# Design review: a nanobody against a Celiavirus minor tail protein

Target, the Celiavirus minor tail protein (possibly one domain of it): MSTIPYRLYNGTVNTGGPYVYWSGPAGMRVRLTHLVCCNTDTSPITLRIVVAGSSPLVIVPDVEIPASGIFTLDTPIDLGVEADLAWSASDTGLHLYLSGVISDS

Starting nanobody: QVQLQESGGGLVQPGGSLRLSCAASGSSISRYLMGWYRQPPGKQREWVATIYTGGLIEYADSVKGRFAISRDNAKNTVYLQMNDLKPEDTAVYYCNANRYRDRSWGQGTQVTVSS

Structure prediction before any mutation:
């Protein structure tokens, strides 16, 4: 079993309702180790992230990020194999960085 | 690719009810995040409701308590039960199936709420 660094996502966060923007590669286990979300706007913006699957779980529950603020999650989350991440923001201006490790399942 | 066809729209009085259906073909919806969106006349399309693959449900604030989304994976169909309808609910309603890089929209069904 080899475990290597893996970038899940770097990009902006879309507004509106939740939508799947990341899915784990087939046959690979993914562990989310770092989440950083920067609010580049002048007003607070909320962020919501859900692990979508047979037993969906909210991992970021409409967290309000202050203007120019940074939200981080540094407790690892095992996503398993072929997990989907869905997310949404209350407004434009969030930049999201998801990092972790990937291994054979 | 999943292909989607909405049905069940129509004209209804304020306070009335409608049930929309979204029949899917080409792939099973069991692995998709399914949603309903609507486009009111002269406005941008807006999110209404989402049901996740595992059954977690989320609603836009404007419809909470009045609308109910459900899915039947065996019939490959998603529903939107709309109760206590108001004129501002008038829109074309669209069904959406979403997975990373695999997104499909239906052609829409018109809902009109007026006296």
């Amino acid at each position: 079993m080899s475990t290597i660094p893996y970038r899940l996502y770097n990009g902006t966060v879309n507004t509106g309702g939740p939508y799947v923007y990341w899915s784990g590669p087939a046959g690979m286990r993914v562990r989310l180790t770092h989440l950083v979300c920067c609010n580049t706007d002048t007003s607070p913006i909320t962020l919501r992230i859900v692990v979508a699957g047979s037993s969906p779980l909210v991992i970021v529950p409409d967290v309000e990020i202050p203007a120019s603020g940074i939200f981080t999650l540094d407790t690892p989350i095992d996503l398993g194999v072929e997990a989907d991440l869905a997310w949404s923001a209350s407004d434009t201006g969030l930049h999201l960085y998801l990092s972790g490790v990937i291994s054979d399942s | 690719q999943v292909q989607l066809q909405e049905s069940g729209g129509g004209l209804v009085q304020p306070g009335g009810s409608l049930r929309l259906s979204c029949a899917a073909s080409g792939s099973s919806i069991s692995r998709y995040l399914m949603g309903w969106y609507r486009q009111p006349p002269g406005k941008q399309r807006e999110w209404v409701a989402t049901i996740y693959t595992g059954g977690l449900i989320e609603y836009a604030d404007s419809v909470k308590g009045r609308f109910a989304i459900s899915r039947d994976n065996a019939k490959n169909t998603v529903y939107l039960q709309m109760n206590d309808l108001k004129p501002e609910d008038t829109a074309v309603y669209y069904c959406n199936a979403n997975r990373y890089r695999d997104r499909s929209w239906g052609q829409g069904t018109q809902v009109t709420v007026s006296s």

Numbering runs sequentially along each chain, without an antibody scheme. The nanobody's CDR2 meets target Pro18, Arg48 and the stretch from Val50 to Pro56. Its CDR3 lies along the target strand from Tyr19 to Ser23, while framework Trp47 rests on target Gly17 and Pro18. Every structure here, and every verdict on whether binding rises, falls or holds, comes from computation rather than measurement.

## 1. Thr53Ser/Tyr100Arg

Thr53Ser/Tyr100Arg is predicted to make this binder grip the target more tightly. In CDR3, Tyr100 lies against target Tyr21, Trp22 and Ser23, whereas arginine forms salt bridges with target Glu82 and Asp84 and adds hydrogen bonds involving the backbone. In CDR2, Ser53 keeps threonine's bond to the backbone of target Gly53 and adds one to target Ser54. These polar gains plausibly outweigh the lost packing, including binder Leu33's on target Val20. Both changes carry forward, with the credit undivided.

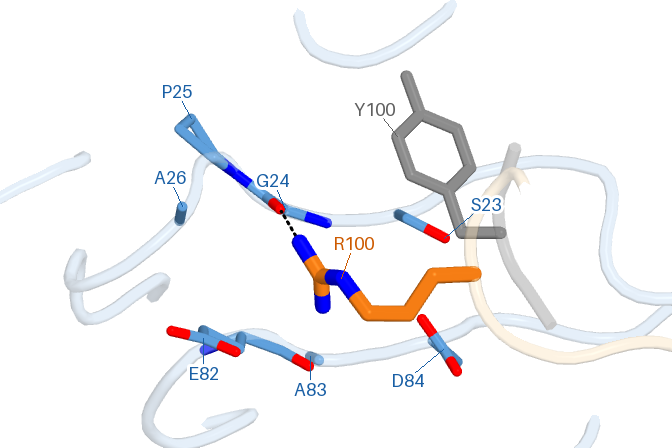
Tyr100Arg near target Ser23, Glu82 and Asp84, with the old binder laid onto the new pose: old side chain gray, new orange, target residues blue. Each close-up shows one of several predicted models, with close polar atoms joined by dashes; a bond that most other predictions lack is treated as absent in the text.

## 2. Leu33Phe/Leu56Met/Asn98Met

Put simply, Leu33Phe/Leu56Met/Asn98Met makes predicted binding much weaker, and no reliable pose emerges. In the running best, CDR1 Leu33 only grazes the target, CDR2 Leu56 rests on target Pro56, and CDR3 Asn98 hydrogen-bonds to the backbone of target Val20. Methionine cannot replace that amide, but any of the changes could be responsible.

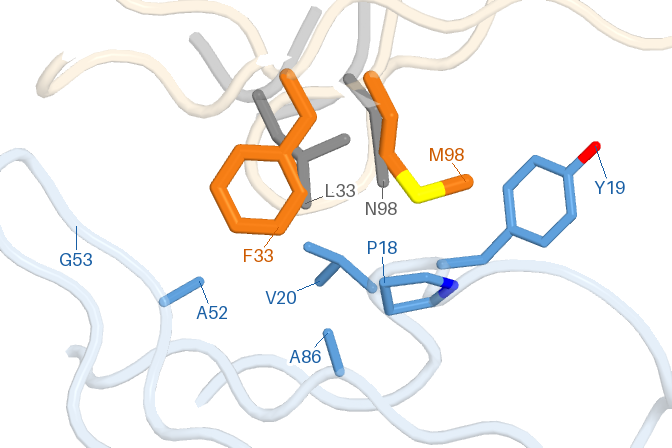
Leu33Phe and Asn98Met near target Pro18, Tyr19 and Val20.

## 3. Ile57Thr/Arg100His/Arg101Tyr

Should Ile57Thr/Arg100His/Arg101Tyr be adopted, the target is expected to be held more tightly. Arg101 hardly reaches target Ser23, while tyrosine packs against target Trp22 and Ser23 and hydrogen-bonds to the latter's backbone. His100 trades arginine's salt bridges for hydrogen bonds to target Ser23 and Asp84. Binder position 57 has no lasting contact either way. The new grip on the strand is a plausible but unisolated cause, and all three changes join the running best.

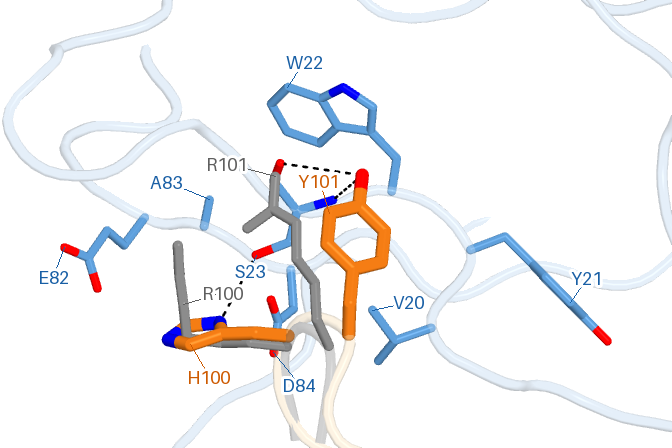
Arg100His and Arg101Tyr near target Trp22, Ser23, Glu82 and Asp84.

## 4. Tyr101Phe

What Tyr101Phe does to predicted binding, relative to the running best, is reduce it. Phenylalanine lacks only the hydroxyl, yet loses both the backbone hydrogen bond to target Ser23 and the packing on target Trp22 and Ser23. The hydroxyl probably holds the ring in place, so Tyr101 stays.

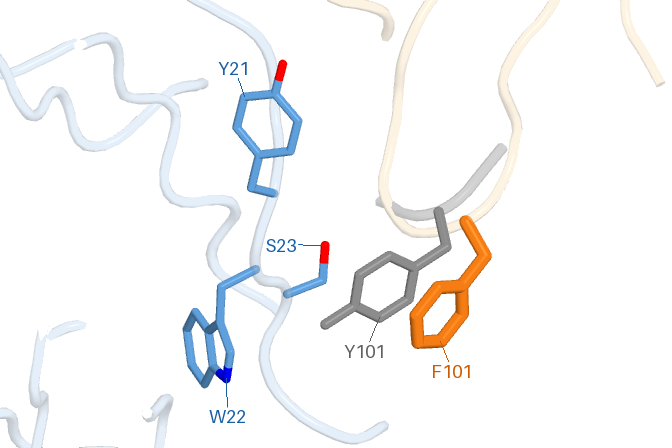
Tyr101Phe beside target Tyr21, Trp22 and Ser23.

## 5. Thr50Val/Tyr52Ser

The takeaway for Thr50Val/Tyr52Ser is that predicted binding deteriorates sharply, leaving no trustworthy pose. Both CDR2 residues normally touch target Pro18, and Tyr52 also covers target Val50, Ala52 and Pro56. Valine is about threonine's size, whereas serine leaves that nonpolar patch uncovered. The lost ring is therefore the likelier cause, though it is not tested alone.

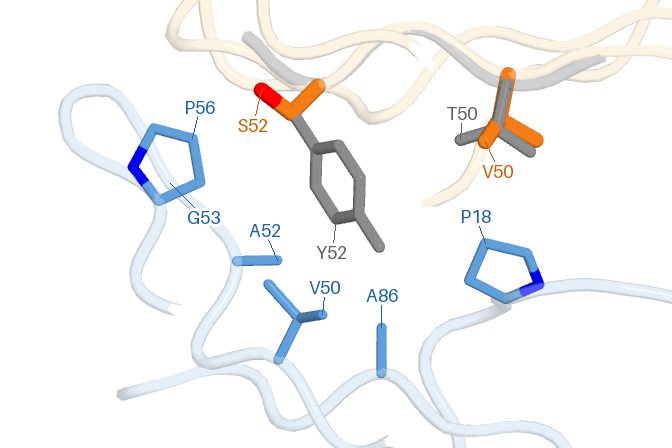
Thr50Val and Tyr52Ser, laid onto the earlier pose, near target Pro18, Val50, Ala52 and Pro56.

## 6. Thr50Phe/Gly54Glu

With Thr50Phe/Gly54Glu, the binder is predicted to bind far more loosely and cannot be placed with confidence. Thr50 sits against target Pro18, where a ring may not fit. Binder Gly54 makes a backbone-to-backbone hydrogen bond with target Gly53, a close approach that a side chain could disturb. Either change might suffice.

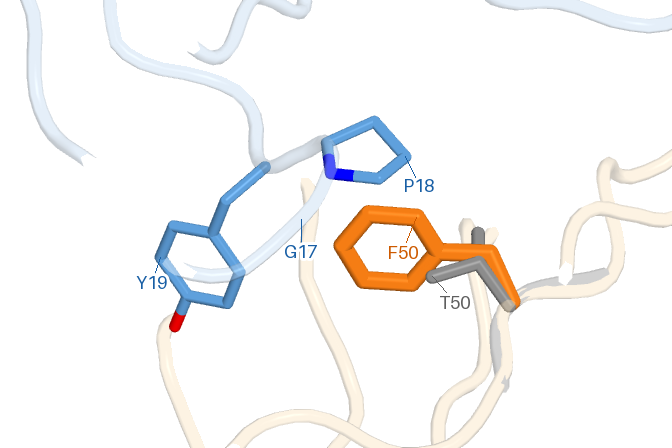
Thr50Phe, laid onto the earlier pose, beside target Gly17, Pro18 and Tyr19.

## 7. Thr50Val/Ser53Asn/Arg103Tyr

In short, Thr50Val/Ser53Asn/Arg103Tyr makes the modelled binder stick much less tightly. Val50 still touches target Pro18, and Asn53 keeps the bond to target Gly53 but not to target Ser54. In CDR3, Arg103 packs against target Tyr19 and bonds to the backbone of target Val20, whereas tyrosine merely brushes Tyr19. Binder Leu33 gains a contact, but Tyr52, Asn96 and His100 each lose one. The damage appears spread across the interface.

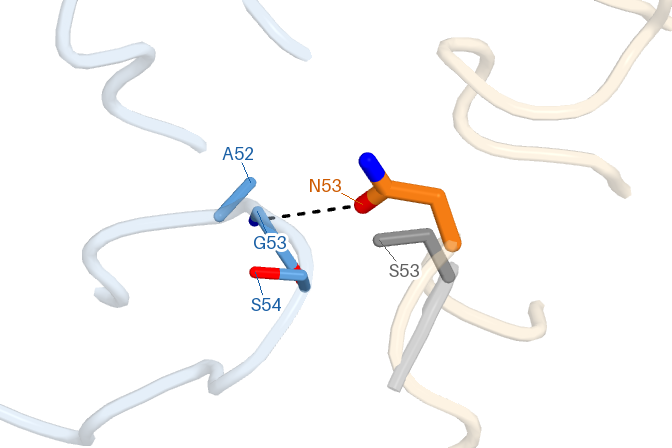
Ser53Asn beside target Ala52, Gly53 and Ser54.

## 8. Leu33Phe/Tyr52Asn/Leu56Phe

Should Leu33Phe/Tyr52Asn/Leu56Phe be adopted, the predicted hold becomes far weaker, with no dependable pose. Asparagine is too small and polar to replace Tyr52's broad cover of target Pro18, Val50, Ala52 and Pro56. Phenylalanine meanwhile adds bulk at Leu33, which barely reaches the target, and at Leu56, beside target Pro56. The outcome echoes step 5, but the effects cannot be separated.

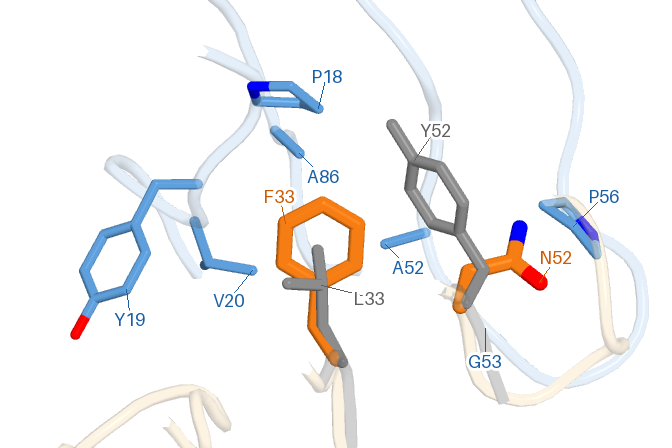
Tyr52Asn and Leu33Phe, laid onto the earlier pose, near target Pro18, Val20, Ala52 and Pro56.

## 9. Leu33Asn/Thr50Pro/Gly54Trp

The effect of Leu33Asn/Thr50Pro/Gly54Trp on computed binding is a large reduction, and the pose becomes uncertain. Tryptophan puts great bulk where binder Gly54 meets the backbone of target Gly53. Proline may distort the binder strand facing target Pro18, and Asn33 makes a lightly contacting position polar. No single cause can be identified.

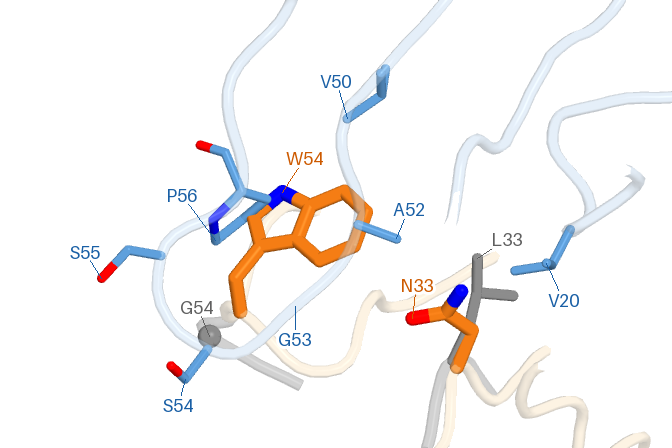
Gly54Trp and Leu33Asn, laid onto the earlier pose, near target Val20 and Ala52 through Pro56.

## 10. Leu33Phe/Thr50Pro/Arg103Asp

For Leu33Phe/Thr50Pro/Arg103Asp, the verdict is that predicted binding falls steeply, without a credible pose. Aspartate is shorter than Arg103 and oppositely charged, so it is unlikely to reproduce the contacts with target Tyr19 and Val20. Phe33 and Pro50, both near target Pro18, also appear in earlier weakened variants, always alongside other changes.

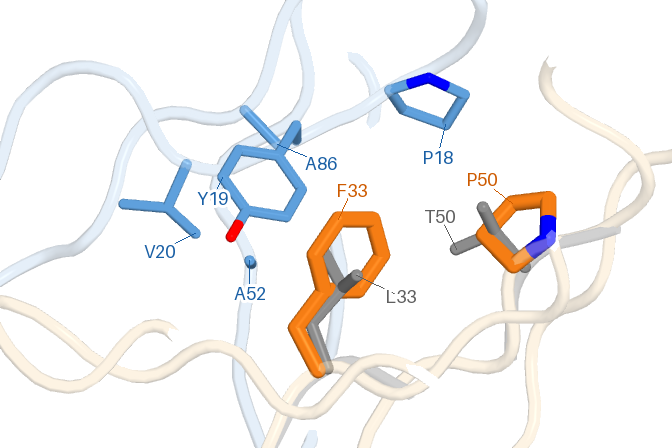
Leu33Phe and Thr50Pro, laid onto the earlier pose, near target Pro18, Tyr19 and Val20.

## 11. His100Tyr

With His100Tyr, which restores the starting residue, the binder is expected to bind much more loosely. Histidine hydrogen-bonds to target Ser23 and Asp84 and packs against target Glu82, while tyrosine retains only packing on Ser23. Neighbouring binder Tyr101 also loses its hold on target Trp22 and Ser23. Position 100 therefore seems both to engage the acidic pair and to position its neighbour.

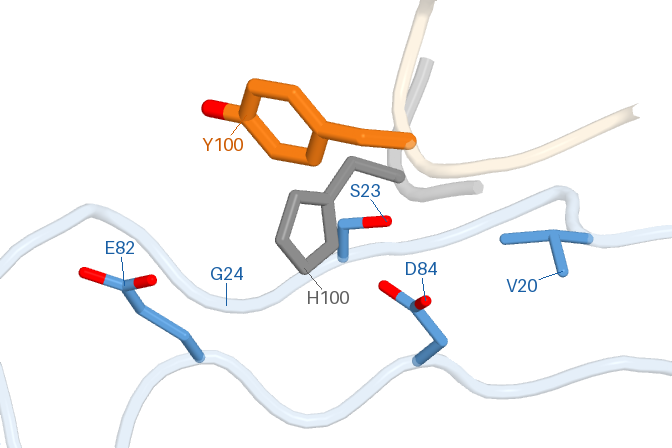
His100Tyr near target Ser23, Glu82 and Asp84.

## 12. Arg99Asn

Put simply, Arg99Asn makes the binder stick less tightly in the prediction. Both side chains only skim the target around Asp84, so direct contacts explain little. Elsewhere, binder Asn96 leaves target Tyr19, and Tyr101 loses its packing on target Trp22 and its bond to target Ser23. Arg99 may support the shape of CDR3 or offer a favorable charge near the acidic patch, and it stays.

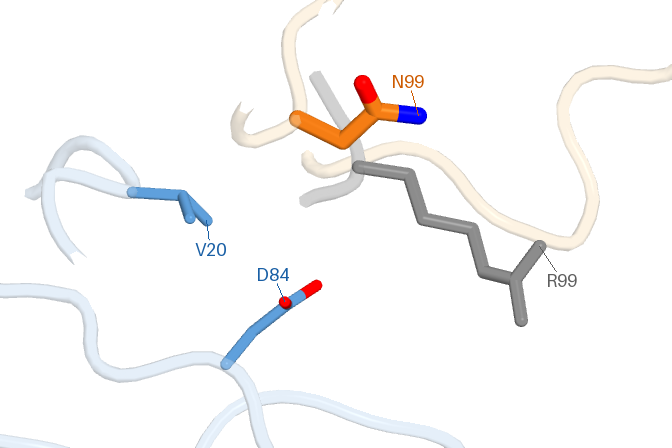
Arg99Asn near target Val20 and Asp84.

## 13. Leu56Tyr

Should Leu56Tyr be adopted, the target is predicted to be held more tightly. Leucine touches only target Pro56, while the tyrosine ring spans target Ser55 as well. CDR2 contacts rearrange: binder Tyr52 exchanges target Val50 for Ser55, and binder Gly54 moves its backbone bond from target Gly53 to Ser54. Binder Glu58 stops packing against target Arg48 but keeps the salt bridge. Broader coverage of this loop probably explains the gain, and Tyr56 enters the running best.

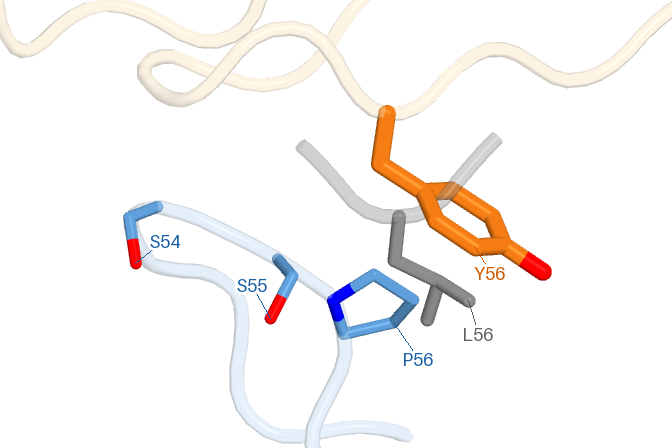
Leu56Tyr beside target Ser54, Ser55 and Pro56.

## 14. Arg103Ile

Relative to the running best, Arg103Ile reduces predicted binding. Isoleucine preserves the packing on target Tyr19 but has no side-chain donor for the backbone of target Val20. Binder Tyr101 also slips off target Trp22. Nonpolar contact alone appears insufficient here, so Arg103 remains.

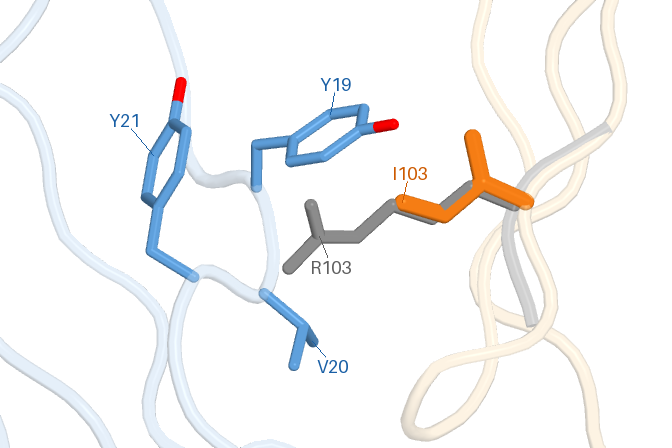
Arg103Ile beside target Tyr19, Val20 and Tyr21.

## 15. Asn98Asp/Tyr101Leu

Here is the takeaway for Asn98Asp/Tyr101Leu: computed binding deteriorates greatly. Asp98 keeps a backbone bond with target Val20 but loses the packing on target Tyr19. Leu101 touches the target from Val20 to Ser23, yet lacks tyrosine's hydrogen bond. New bonds from binder His100 to target Ser23 and binder Arg103 to target Tyr19 do not compensate. The missing hydroxyl and the added negative charge are both plausible causes.

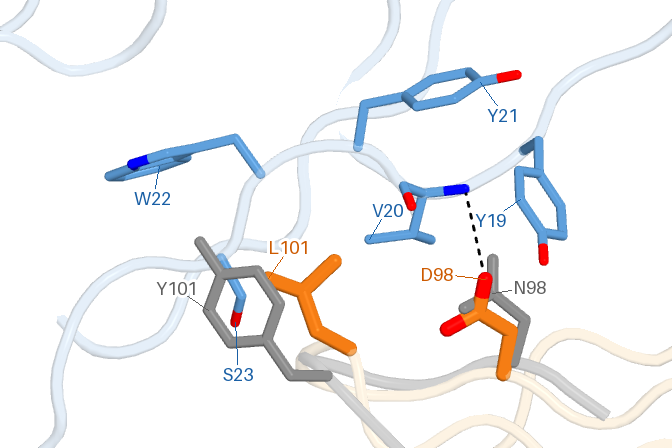
Asn98Asp and Tyr101Leu along the target strand from Tyr19 to Ser23.

## 16. His100Arg

With His100Arg, the binder is predicted to bind about as well as the running best. Histidine now hydrogen-bonds to target Glu82 and Asp84. Arginine instead forms a salt bridge with Asp84, packs against target Ser23 and bonds to the backbone of target Gly24, while binder Asn96 regains target Tyr19. These seem to be equivalent ways of meeting the acidic patch, which hints that step 3's gain owes more to Tyr101. His100 is retained.

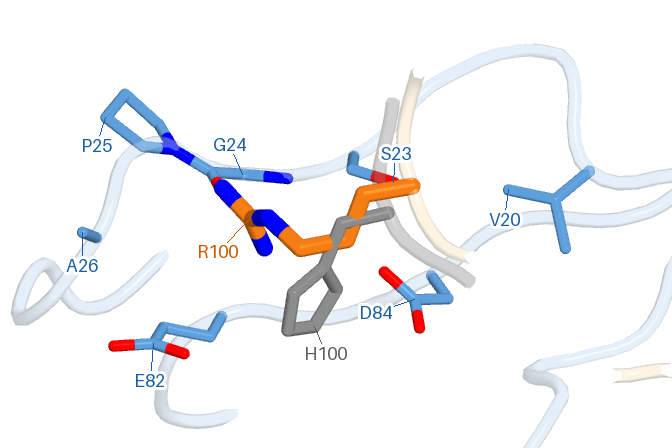
His100Arg near target Ser23, Gly24, Glu82 and Asp84.

## 17. Thr50Lys/Tyr52Ser/His100Arg

In short, Thr50Lys/Tyr52Ser/His100Arg makes predicted binding far weaker, and no convincing pose is found. Arg100 alone is tolerated in step 16, which points toward the CDR2 changes. Lysine brings a long, charged chain up to target Pro18, and serine removes the ring covering target Ala52, Ser55 and Pro56.

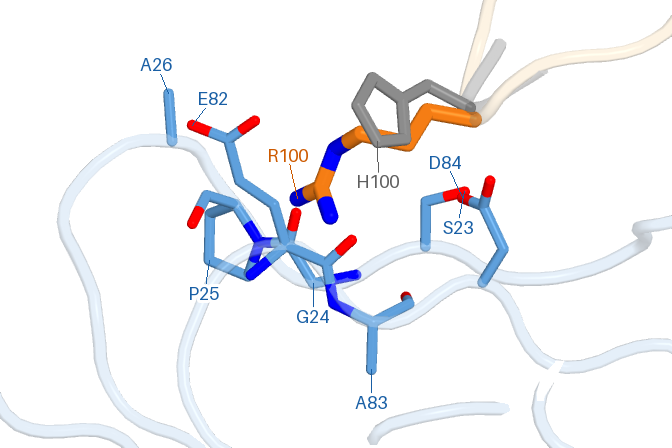
His100Arg, laid onto the earlier pose, near target Ser23, Glu82 and Asp84.

## The resulting design

The overall best comes from step 13 and carries Thr53Ser/Leu56Tyr/Ile57Thr/Tyr100His/Arg101Tyr. It is predicted to bind far better than the starting nanobody, with a confidently modelled interface.

Final sequence: QVQLQESGGGLVQPGGSLRLSCAASGSSISRYLMGWYRQPPGKQREWVATIYSGGYTEYADSVKGRFAISRDNAKNTVYLQMNDLKPEDTAVYYCNANRHYDRSWGQGTQVTVSS

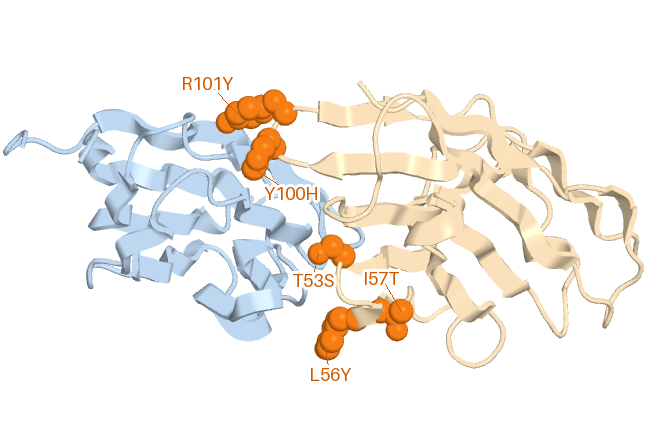
The final complex, with the target pale blue, the binder pale orange and side chains that differ from the start as orange spheres.

## What this target wants

Along the target's Tyr19 to Ser23 strand, the predictions favor CDR3 side chains that both pack and hydrogen-bond to the backbone: Asn98, Tyr101 and Arg103. The case is clearest at 101 and 103, where single nonpolar replacements weaken predicted binding. Facing target Glu82 and Asp84, they favor histidine or arginine at binder position 100, with Arg99 kept beside it.

Against the target's Ala52 to Pro56 stretch, they favor tyrosines at binder positions 52 and 56, with small Ser53 and Gly54 bonding to the target backbone. Binder Trp47 and Thr50 cover target Pro18, and Glu58 pairs with target Arg48, although Trp47 and Glu58 are never varied.

The predictions argue against tyrosine at 100, asparagine at 99, and losing the hydrogen bonds at 101 or 103. Shrinking Tyr52, enlarging Gly54, and replacing Leu33, Thr50 or Asn98 also look risky, but those warnings rest only on combined changes.